# Minibinder design against an RNA-binding protein from Pseudomonadota

The target is an RNA-binding protein from Pseudomonadota.

Target sequence: MSEHAASMRIDKWLWAARFYKTRSLAAQAVEGGRVRINDQRVKPAKDVRVGDEVTVHIGELEWIVVVRALSAQRRSAPEAQQLYEEREESRAKRAEAVARRKQKLDPYRVERGRPTKKDRRAIRRFIEGG

Starting minibinder: GAEEILASLSPSDLQRAIEFARAELKLEGFDLSPSAALSHIRDLAEGADDGDEEAKRDFKKIMNYLAQ

The two are predicted to dock like this:
């Protein structure tokens, strides 16, 4: 149970708090410099504690949160939101980043599809039923 | 479940899953190696089997791509 530790790895906490979809992606984000604890760049294994301020960049967007709880498990989004409290200025910084992004056209469309059909039964069942 | 499906993919389907995930994540600002992308896919499959709806949704995206 997480209350046995006064701290935990920042990459696992970010995943549990639902900032990143997987632990692997969270670790990559920290290594790439997208995460700061108390305004300092850290390594994926760096410990985070209740009361620490964590800054997270996801794309051009930034979240500034204070850690309120530690959890070794990734739960529902509402439960994960209880792990932190977002600072009010966090919204303002995101709005500024969105405005700056709008100055650039985003001519996105990457199409890379080459259908491969082998034994599709298990794949089809997962798609239809989940 | 999802982990079984991932483990049963042919080498060419696994390669395509890896490249699809790499392309999708690049749009989100992540430039992963193939091995890092595979680790991410494995985490998605585990999460999907553990009831994580976001992981399930993303794993389904990969499966939909493979089924094309």
């Amino acid at each position: 149970m997480s209350e046995h530790a006064a701290s935990m790895r920042i990459d696992k906490w970010l995943w549990a708090a639902r900032f990143y979809k997987t632990r692997s992606l969270a670790a990559q984000a920290v290594e790439g410099g997208r995460v700061r604890i108390n305004d300092q760049r850290v390594k994926p294994a760096k410990d985070v504690r209740v009361g620490d301020e964590v800054t997270v960049h996801i794309g051009e967007l930034e979240w500034i949160v204070v850690v309120r709880a530690l959890s070794a498990q990734r739960r529902s989004a509402p439960e994960a939101q209880q792990l932190y409290e977002e600072r009010e200025e966090s919204r303002a910084k995101r709005a500024e980043a969105v405005a700056r992004r709008k100055q650039k056209l985003d001519p996105y469309r990457v199409e890379r599809g080459r259908p491969t059909k082998k034994d599709r039964r298990a794949i089809r069942r997962f798609i239809e039923g989940g | 479940g999802a982990e079984e499906i991932l483990a049963s993919l042919s080498p060419s389907d696994l390669q395509r899953a890896i490249e699809f995930a790499r392309a999708e994540l690049k749009l989100e600002g992540f430039d992963l190696s193939p091995s890092a992308a595979l680790s991410h896919i494995r985490d998605l499959a585990e999460g999907a089997d553990d009831g994580d709806e976001e992981a399930k949704r993303d794993f389904k995206k990969i499966m939909n791509y493979l089924a094309q």

The structures, and whether each change raises or lowers affinity, are computed predictions that no measurement has confirmed.

Step 1. Serine in place of the binder's Tyr65 gives a far better predicted binder, which becomes the template, the design on which further changes are made. Neither residue at this helix 4 position makes steady contact with the target. The binder shifts its pose, so the smaller side chain may act indirectly, but the contacts do not explain the gain.

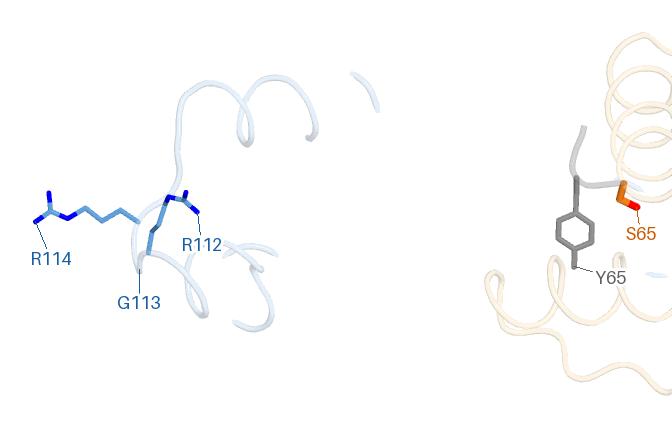
Serine (new, orange) in place of Tyr65 (old, gray), with target residues Arg112, Gly113 and Arg114 in blue. The close-ups each come from a single predicted structure, whose polar contacts are dashed; the text counts only contacts that most of the models share.

Step 2. With arginine in place of Glu28 in helix 2, predicted affinity is much lower, and the template stays as it is. Glu28 forms a salt bridge with the target's Lys21, whereas the variant cannot be placed on the target with confidence. Reversing the charge probably turns an attraction into a repulsion.

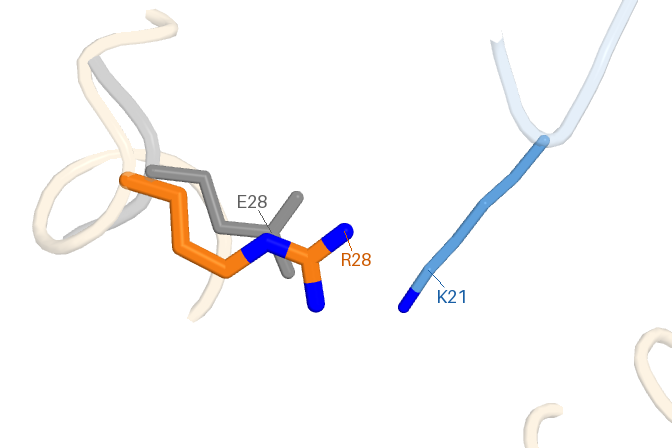
Arginine in place of Glu28, with the target's Lys21.

Step 3. Proline in place of Asp52, in the loop before helix 4, makes a far poorer predicted binder and is dropped. The aspartate forms a salt bridge with the target's Arg74. Proline still rests against that arginine in a shifted pose, but it offers no charge and may also constrain the loop.

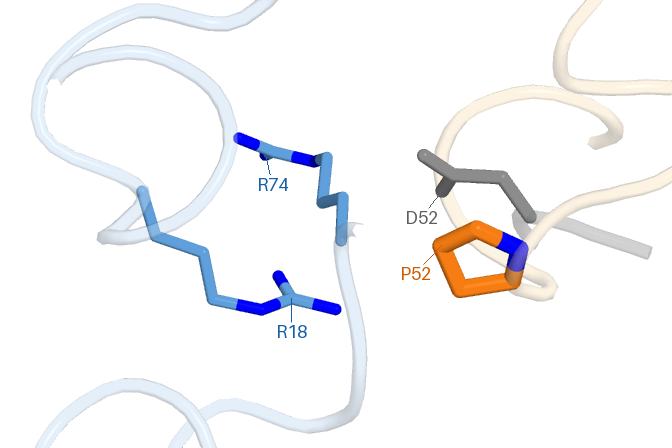
Proline in place of Asp52, with the target's Arg18 and Arg74.

Step 4. Isoleucine in place of Phe30 and alanine in place of Leu44 together lower predicted affinity sharply, and neither is kept. In the template, Phe30 reaches from the loop after helix 2 to the target's Tyr20, Leu25, Ala29 and Arg34, while Leu44 in helix 3 lies against the target's Thr22. The variant has no reliable pose. Both changes shrink a nonpolar side chain and could leave gaps, but their effects cannot be separated.

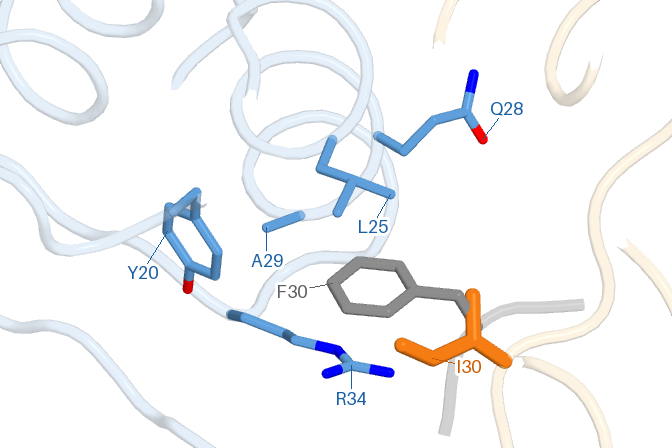
Isoleucine in place of Phe30, with the target's Tyr20, Leu25, Gln28, Ala29 and Arg34.

Step 5. Tryptophan in place of Asp58 in helix 4 leaves predicted affinity about the same, so the template keeps aspartate. A salt bridge with the target's Lys21 gives way to packing against that lysine, and as the pose moves, the binder's Glu54 also settles against it. The new packing may make up for the lost charge pair.

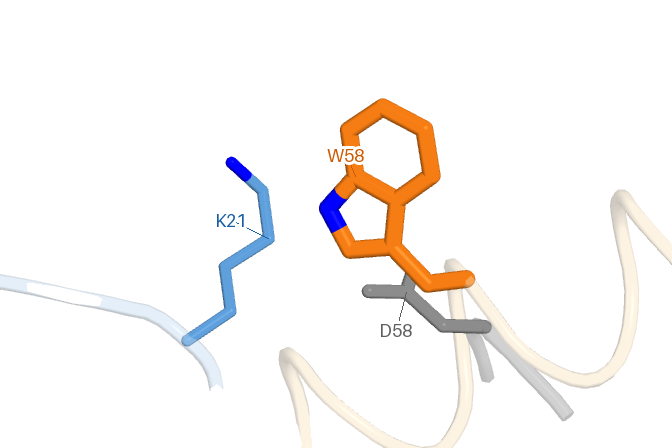
Tryptophan in place of Asp58, with the target's Lys21.

Step 6. A design with tyrosine in place of Phe30 and phenylalanine in place of its loop neighbor Asp31 is a much poorer predicted binder and is set aside. In an altered pose, Tyr30 still meets the target's Tyr20, Leu25 and Arg34 but loses Ala29. Position 31 has no lasting contact before or after. The added hydroxyl may suit this largely nonpolar patch badly, though the loss could also come from replacing Asp31.

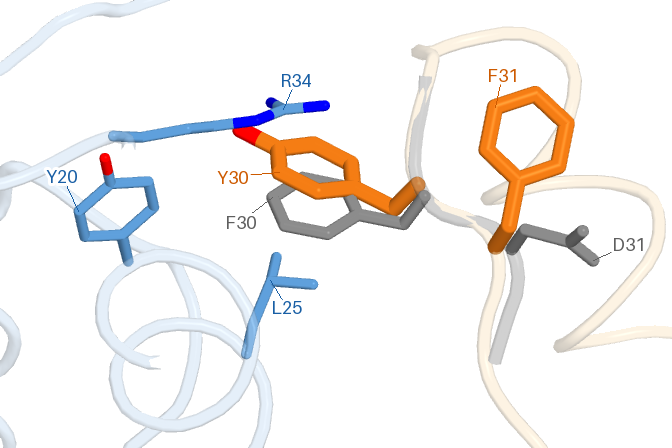
Tyrosine in place of Phe30 and phenylalanine in place of Asp31, with the target's Tyr20, Leu25 and Arg34.

Step 7. Leucine in place of Glu28 gives much lower predicted affinity, and glutamate stays. The salt bridge to the target's Lys21 disappears, the binder moves, and leucine only grazes the target's Arg34. Since a neutral residue fares badly here as well as a positive one, the negative charge itself seems to matter.

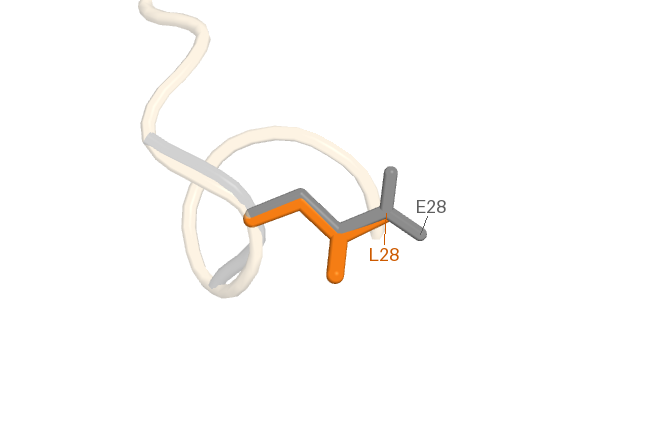
Leucine in place of the binder's Glu28.

Step 8. With asparagine in place of Asp43 in helix 3, the design is a far poorer predicted binder and is not kept. Asp43 lies against the target's Thr22 and hydrogen bonds to both the backbone and the side chain of the target's Ser24. Asparagine retains all but the side-chain bond. The pose also shifts, and a backbone hydrogen bond to Ser24 passes from the binder's Ser39 to its Ala36. The site appears to prefer a carboxylate, whose oxygens can both accept hydrogen bonds, to an amide of similar shape.

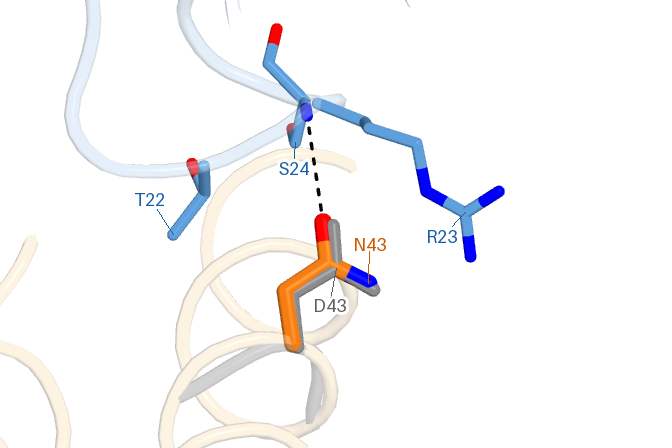
Asparagine in place of Asp43, with the target's Thr22, Arg23 and Ser24.

Step 9. Methionine in place of Phe30 lowers predicted affinity greatly, so phenylalanine remains. The binder repositions, and methionine touches the target's Leu25 and Ala29 but misses Tyr20 and Arg34. A slim, flexible chain probably cannot cover this patch as a broad aromatic ring does, even though both are hydrophobic.

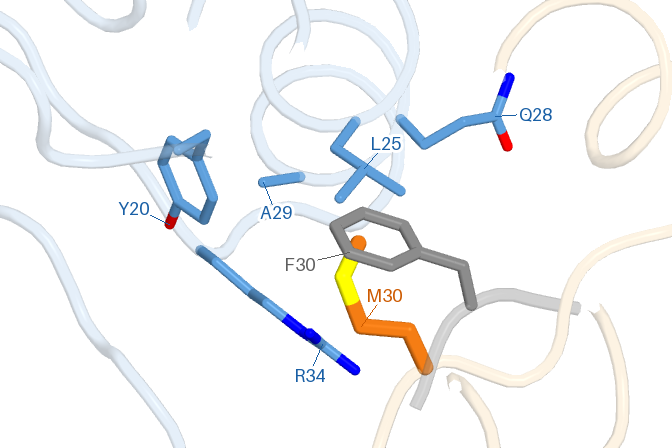
Methionine in place of Phe30, with the target's Tyr20, Leu25, Gln28, Ala29 and Arg34.

Step 10. Glutamate in place of Lys56 in helix 4 yields a better predicted binder and a new template. The pose shifts, but neither side chain holds a steady contact that would account for the gain. The target is rich in arginine and lysine, so a more favorable long-range charge interaction is one possible reason.

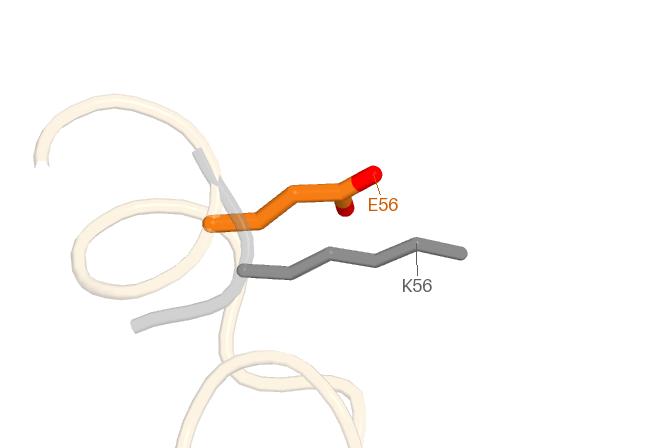
Glutamate in place of the binder's Lys56.

Step 11. With serine in place of Asp58 and glutamate in place of Lys60, both in helix 4, predicted affinity is higher, and both changes enter the template. Ser58 hydrogen bonds to the target's Lys21, replacing the salt bridge. Glu60 rests against the target's Ile123, whereas Lys60 has no steady partner. The pose adjusts, and the binder's Glu54 gains packing against Lys21. The added contacts may help, but neither change can be credited alone.

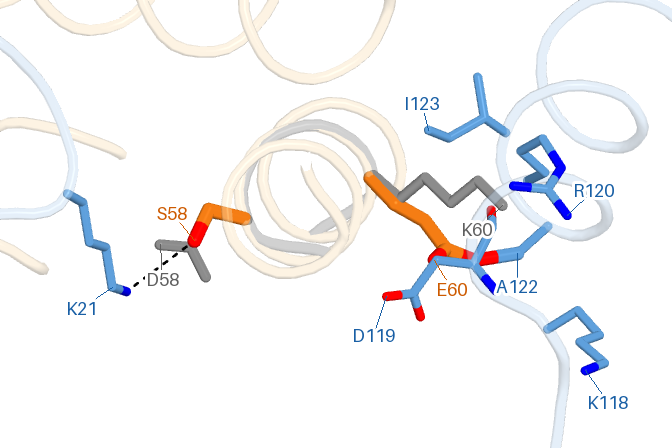
Serine in place of Asp58 and glutamate in place of Lys60, with target residues including Lys21, Arg120 and Ile123.

Step 12. Glutamine in place of Glu24 in helix 2, combined with lysine in place of Glu56, makes a much poorer predicted binder, and the template is unchanged. Neither position contacts the target steadily in either design. The pair undoes step 10 and makes the binder more positive, which may be unfavorable beside a basic target, although the share due to Gln24 is unknown.

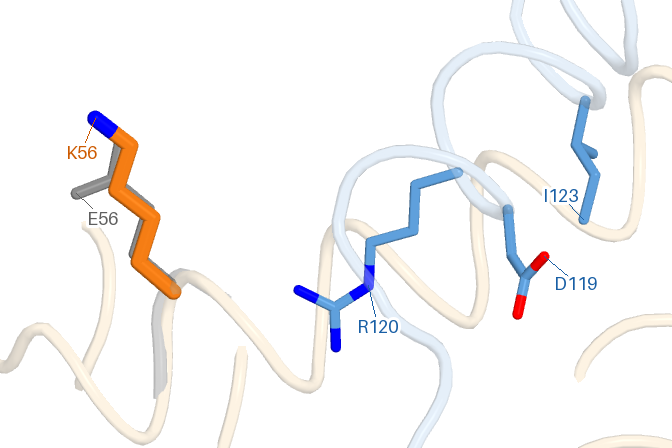
Lysine in place of Glu56, with the target's Asp119, Arg120 and Ile123.

Step 13. Histidine in place of Arg57 in helix 4 makes little difference to predicted affinity and is not carried forward. Neither residue has a stable partner on the target, which fits a position that contributes little to the interface.

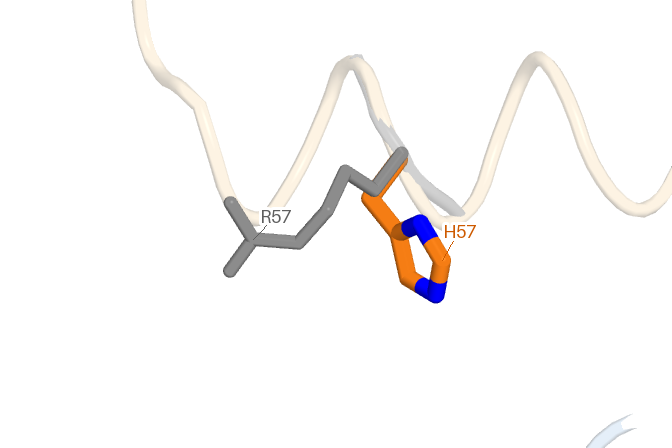
Histidine in place of the binder's Arg57.

Step 14. With glutamine in place of Leu44 and lysine in place of Glu53, predicted affinity is far lower, and both are discarded. Leu44 sits against the target's Thr22, while Glu53 in helix 4 has no regular contact. No dependable pose emerges for the variant. A polar group at a packing position, the added positive charge, or both could be responsible.

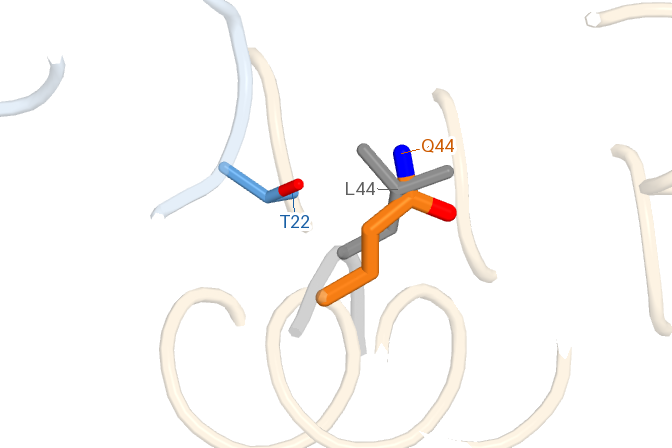
Glutamine in place of Leu44, with the target's Thr22.

Step 15. Glutamate in place of Arg57 gives about the same predicted affinity, and the template retains arginine. Position 57 still has no steady contact, though the binder's Glu54 loses its packing against the target's Lys21. Making the binder more negative evidently does not help at every position.

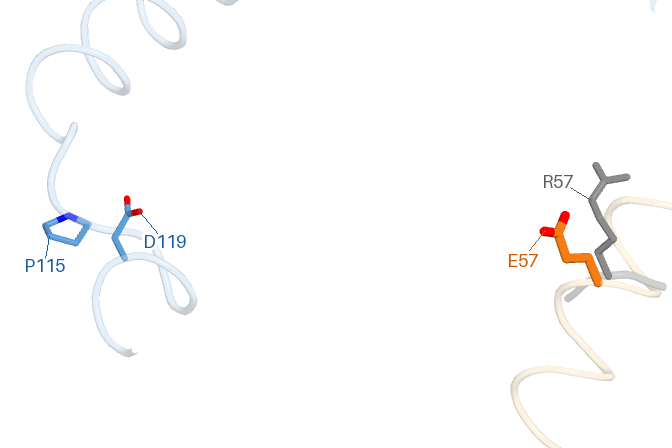
Glutamate in place of Arg57, with the target's Pro115 and Asp119.

Step 16. With alanine in place of Ser58, the design is neither a clearly better nor a clearly poorer predicted binder, so serine stays. Removing the hydroxyl removes the hydrogen bond to the target's Lys21, and alanine makes no lasting contact of its own. That bond therefore seems to add little and is unlikely to explain step 11.

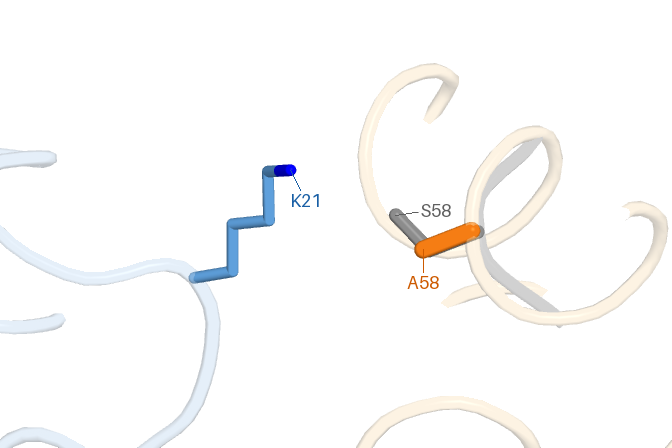
Alanine in place of Ser58, with the target's Lys21.

Step 17. Lysine in place of Glu28 produces a far poorer predicted binder and is rejected. In the current template, Glu28 no longer forms its salt bridge and only brushes the target's Arg34. Lysine, however, brings a positive charge close to the target's Lys21. Repulsion is the likely cost, in line with the arginine of step 2.

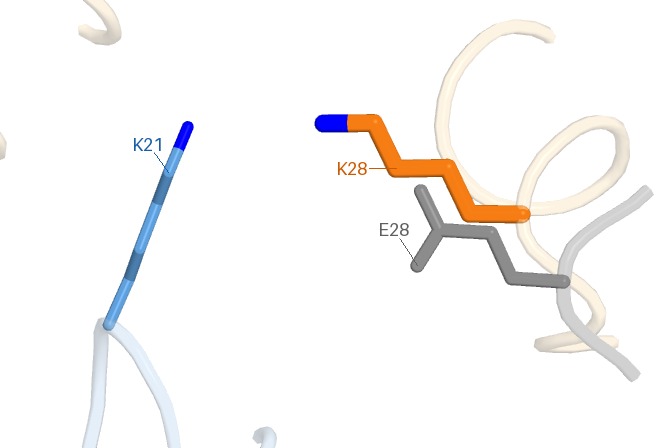
Lysine in place of Glu28, with the target's Lys21.

Step 18. Lysine in place of the binder's Leu25 in helix 2 sends predicted affinity much lower, and leucine is retained. This leucine nestles against the target's own Leu25, and the variant cannot be positioned reliably. A charged side chain is probably costly to bury at such a nonpolar contact.

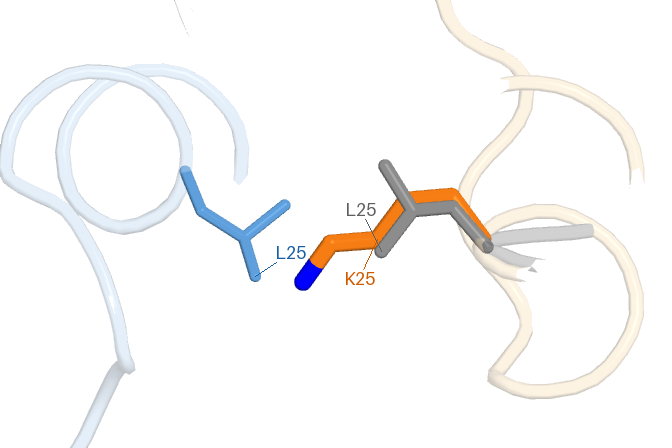
Lysine in place of the binder's Leu25, with the target's Leu25.

Step 19. With tryptophan in place of Asp52, the design is a much poorer predicted binder, and the template stands. The ring lies against the target's Arg74 but cannot reproduce the aspartate's salt bridge. Proline behaves similarly in step 3, suggesting that packing does not substitute for charge here.

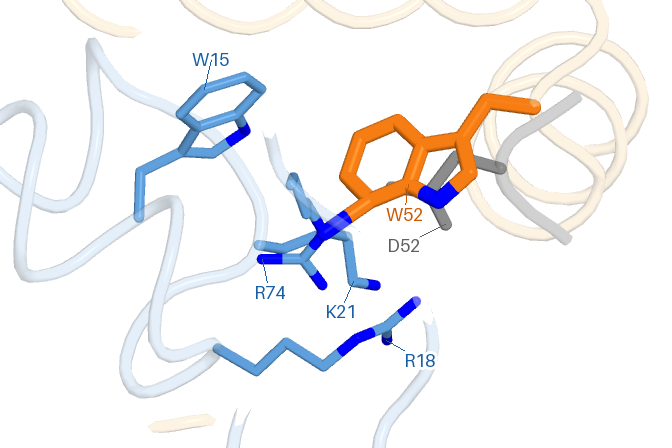
Tryptophan in place of Asp52, with the target's Trp15, Arg18, Lys21 and Arg74.

The best design overall is the template from step 11. It carries serine in place of Tyr65, glutamate in place of Lys56, serine in place of Asp58 and glutamate in place of Lys60. It is a far better predicted binder than the starting design, and its interface is modelled with confidence.

Final sequence: GAEEILASLSPSDLQRAIEFARAELKLEGFDLSPSAALSHIRDLAEGADDGDEEAERSFEKIMNSLAQ

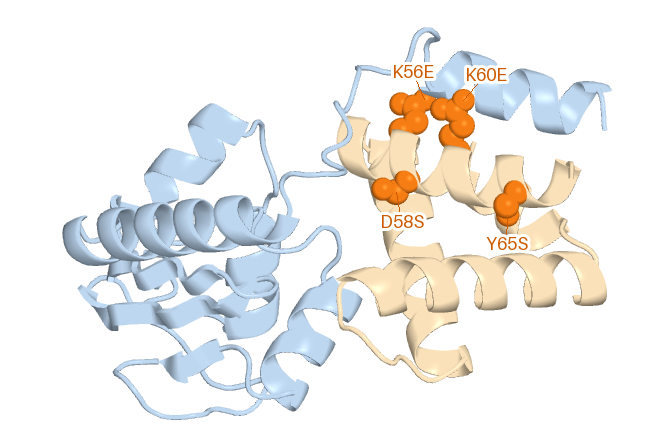
The final complex, with the target in pale blue, the binder in pale orange and the side chains that differ from the start as orange spheres.

The predictions favor a binder with a nonpolar center: Phe30 across the target's Tyr20, Leu25, Ala29 and Arg34, and leucine at binder position 25 against the target's Leu25. The binder's Leu44, against the target's Thr22, probably belongs with them, though it is never changed alone. Beside this center, they favor aspartate at position 43 to hydrogen bond with the target's Ser24, aspartate at 52 to pair with the target's Arg74, and glutamate at 28 near the target's Lys21 and Arg34.

Other modelled contacts go untested. The binder's Glu54 forms salt bridges with the target's Arg18 and Arg74. Its Gly29, Ser39 and His40 hydrogen bond to the target's Arg34, Ser24 and Thr22, respectively, and its Ile5 and Leu32 lie against the target's Ile127 and Gln28.

Helix 4 offers the most room for change. The predictions favor serine at 65 and glutamate at 56 despite their lack of steady contacts, as well as Glu60 together with Ser58, while positions 57 and 58 tolerate quite different side chains. They argue against replacing Phe30, even with another hydrophobic residue, removing the acids at 28, 43 or 52, and placing a positive charge at binder positions 25, 28 or 56.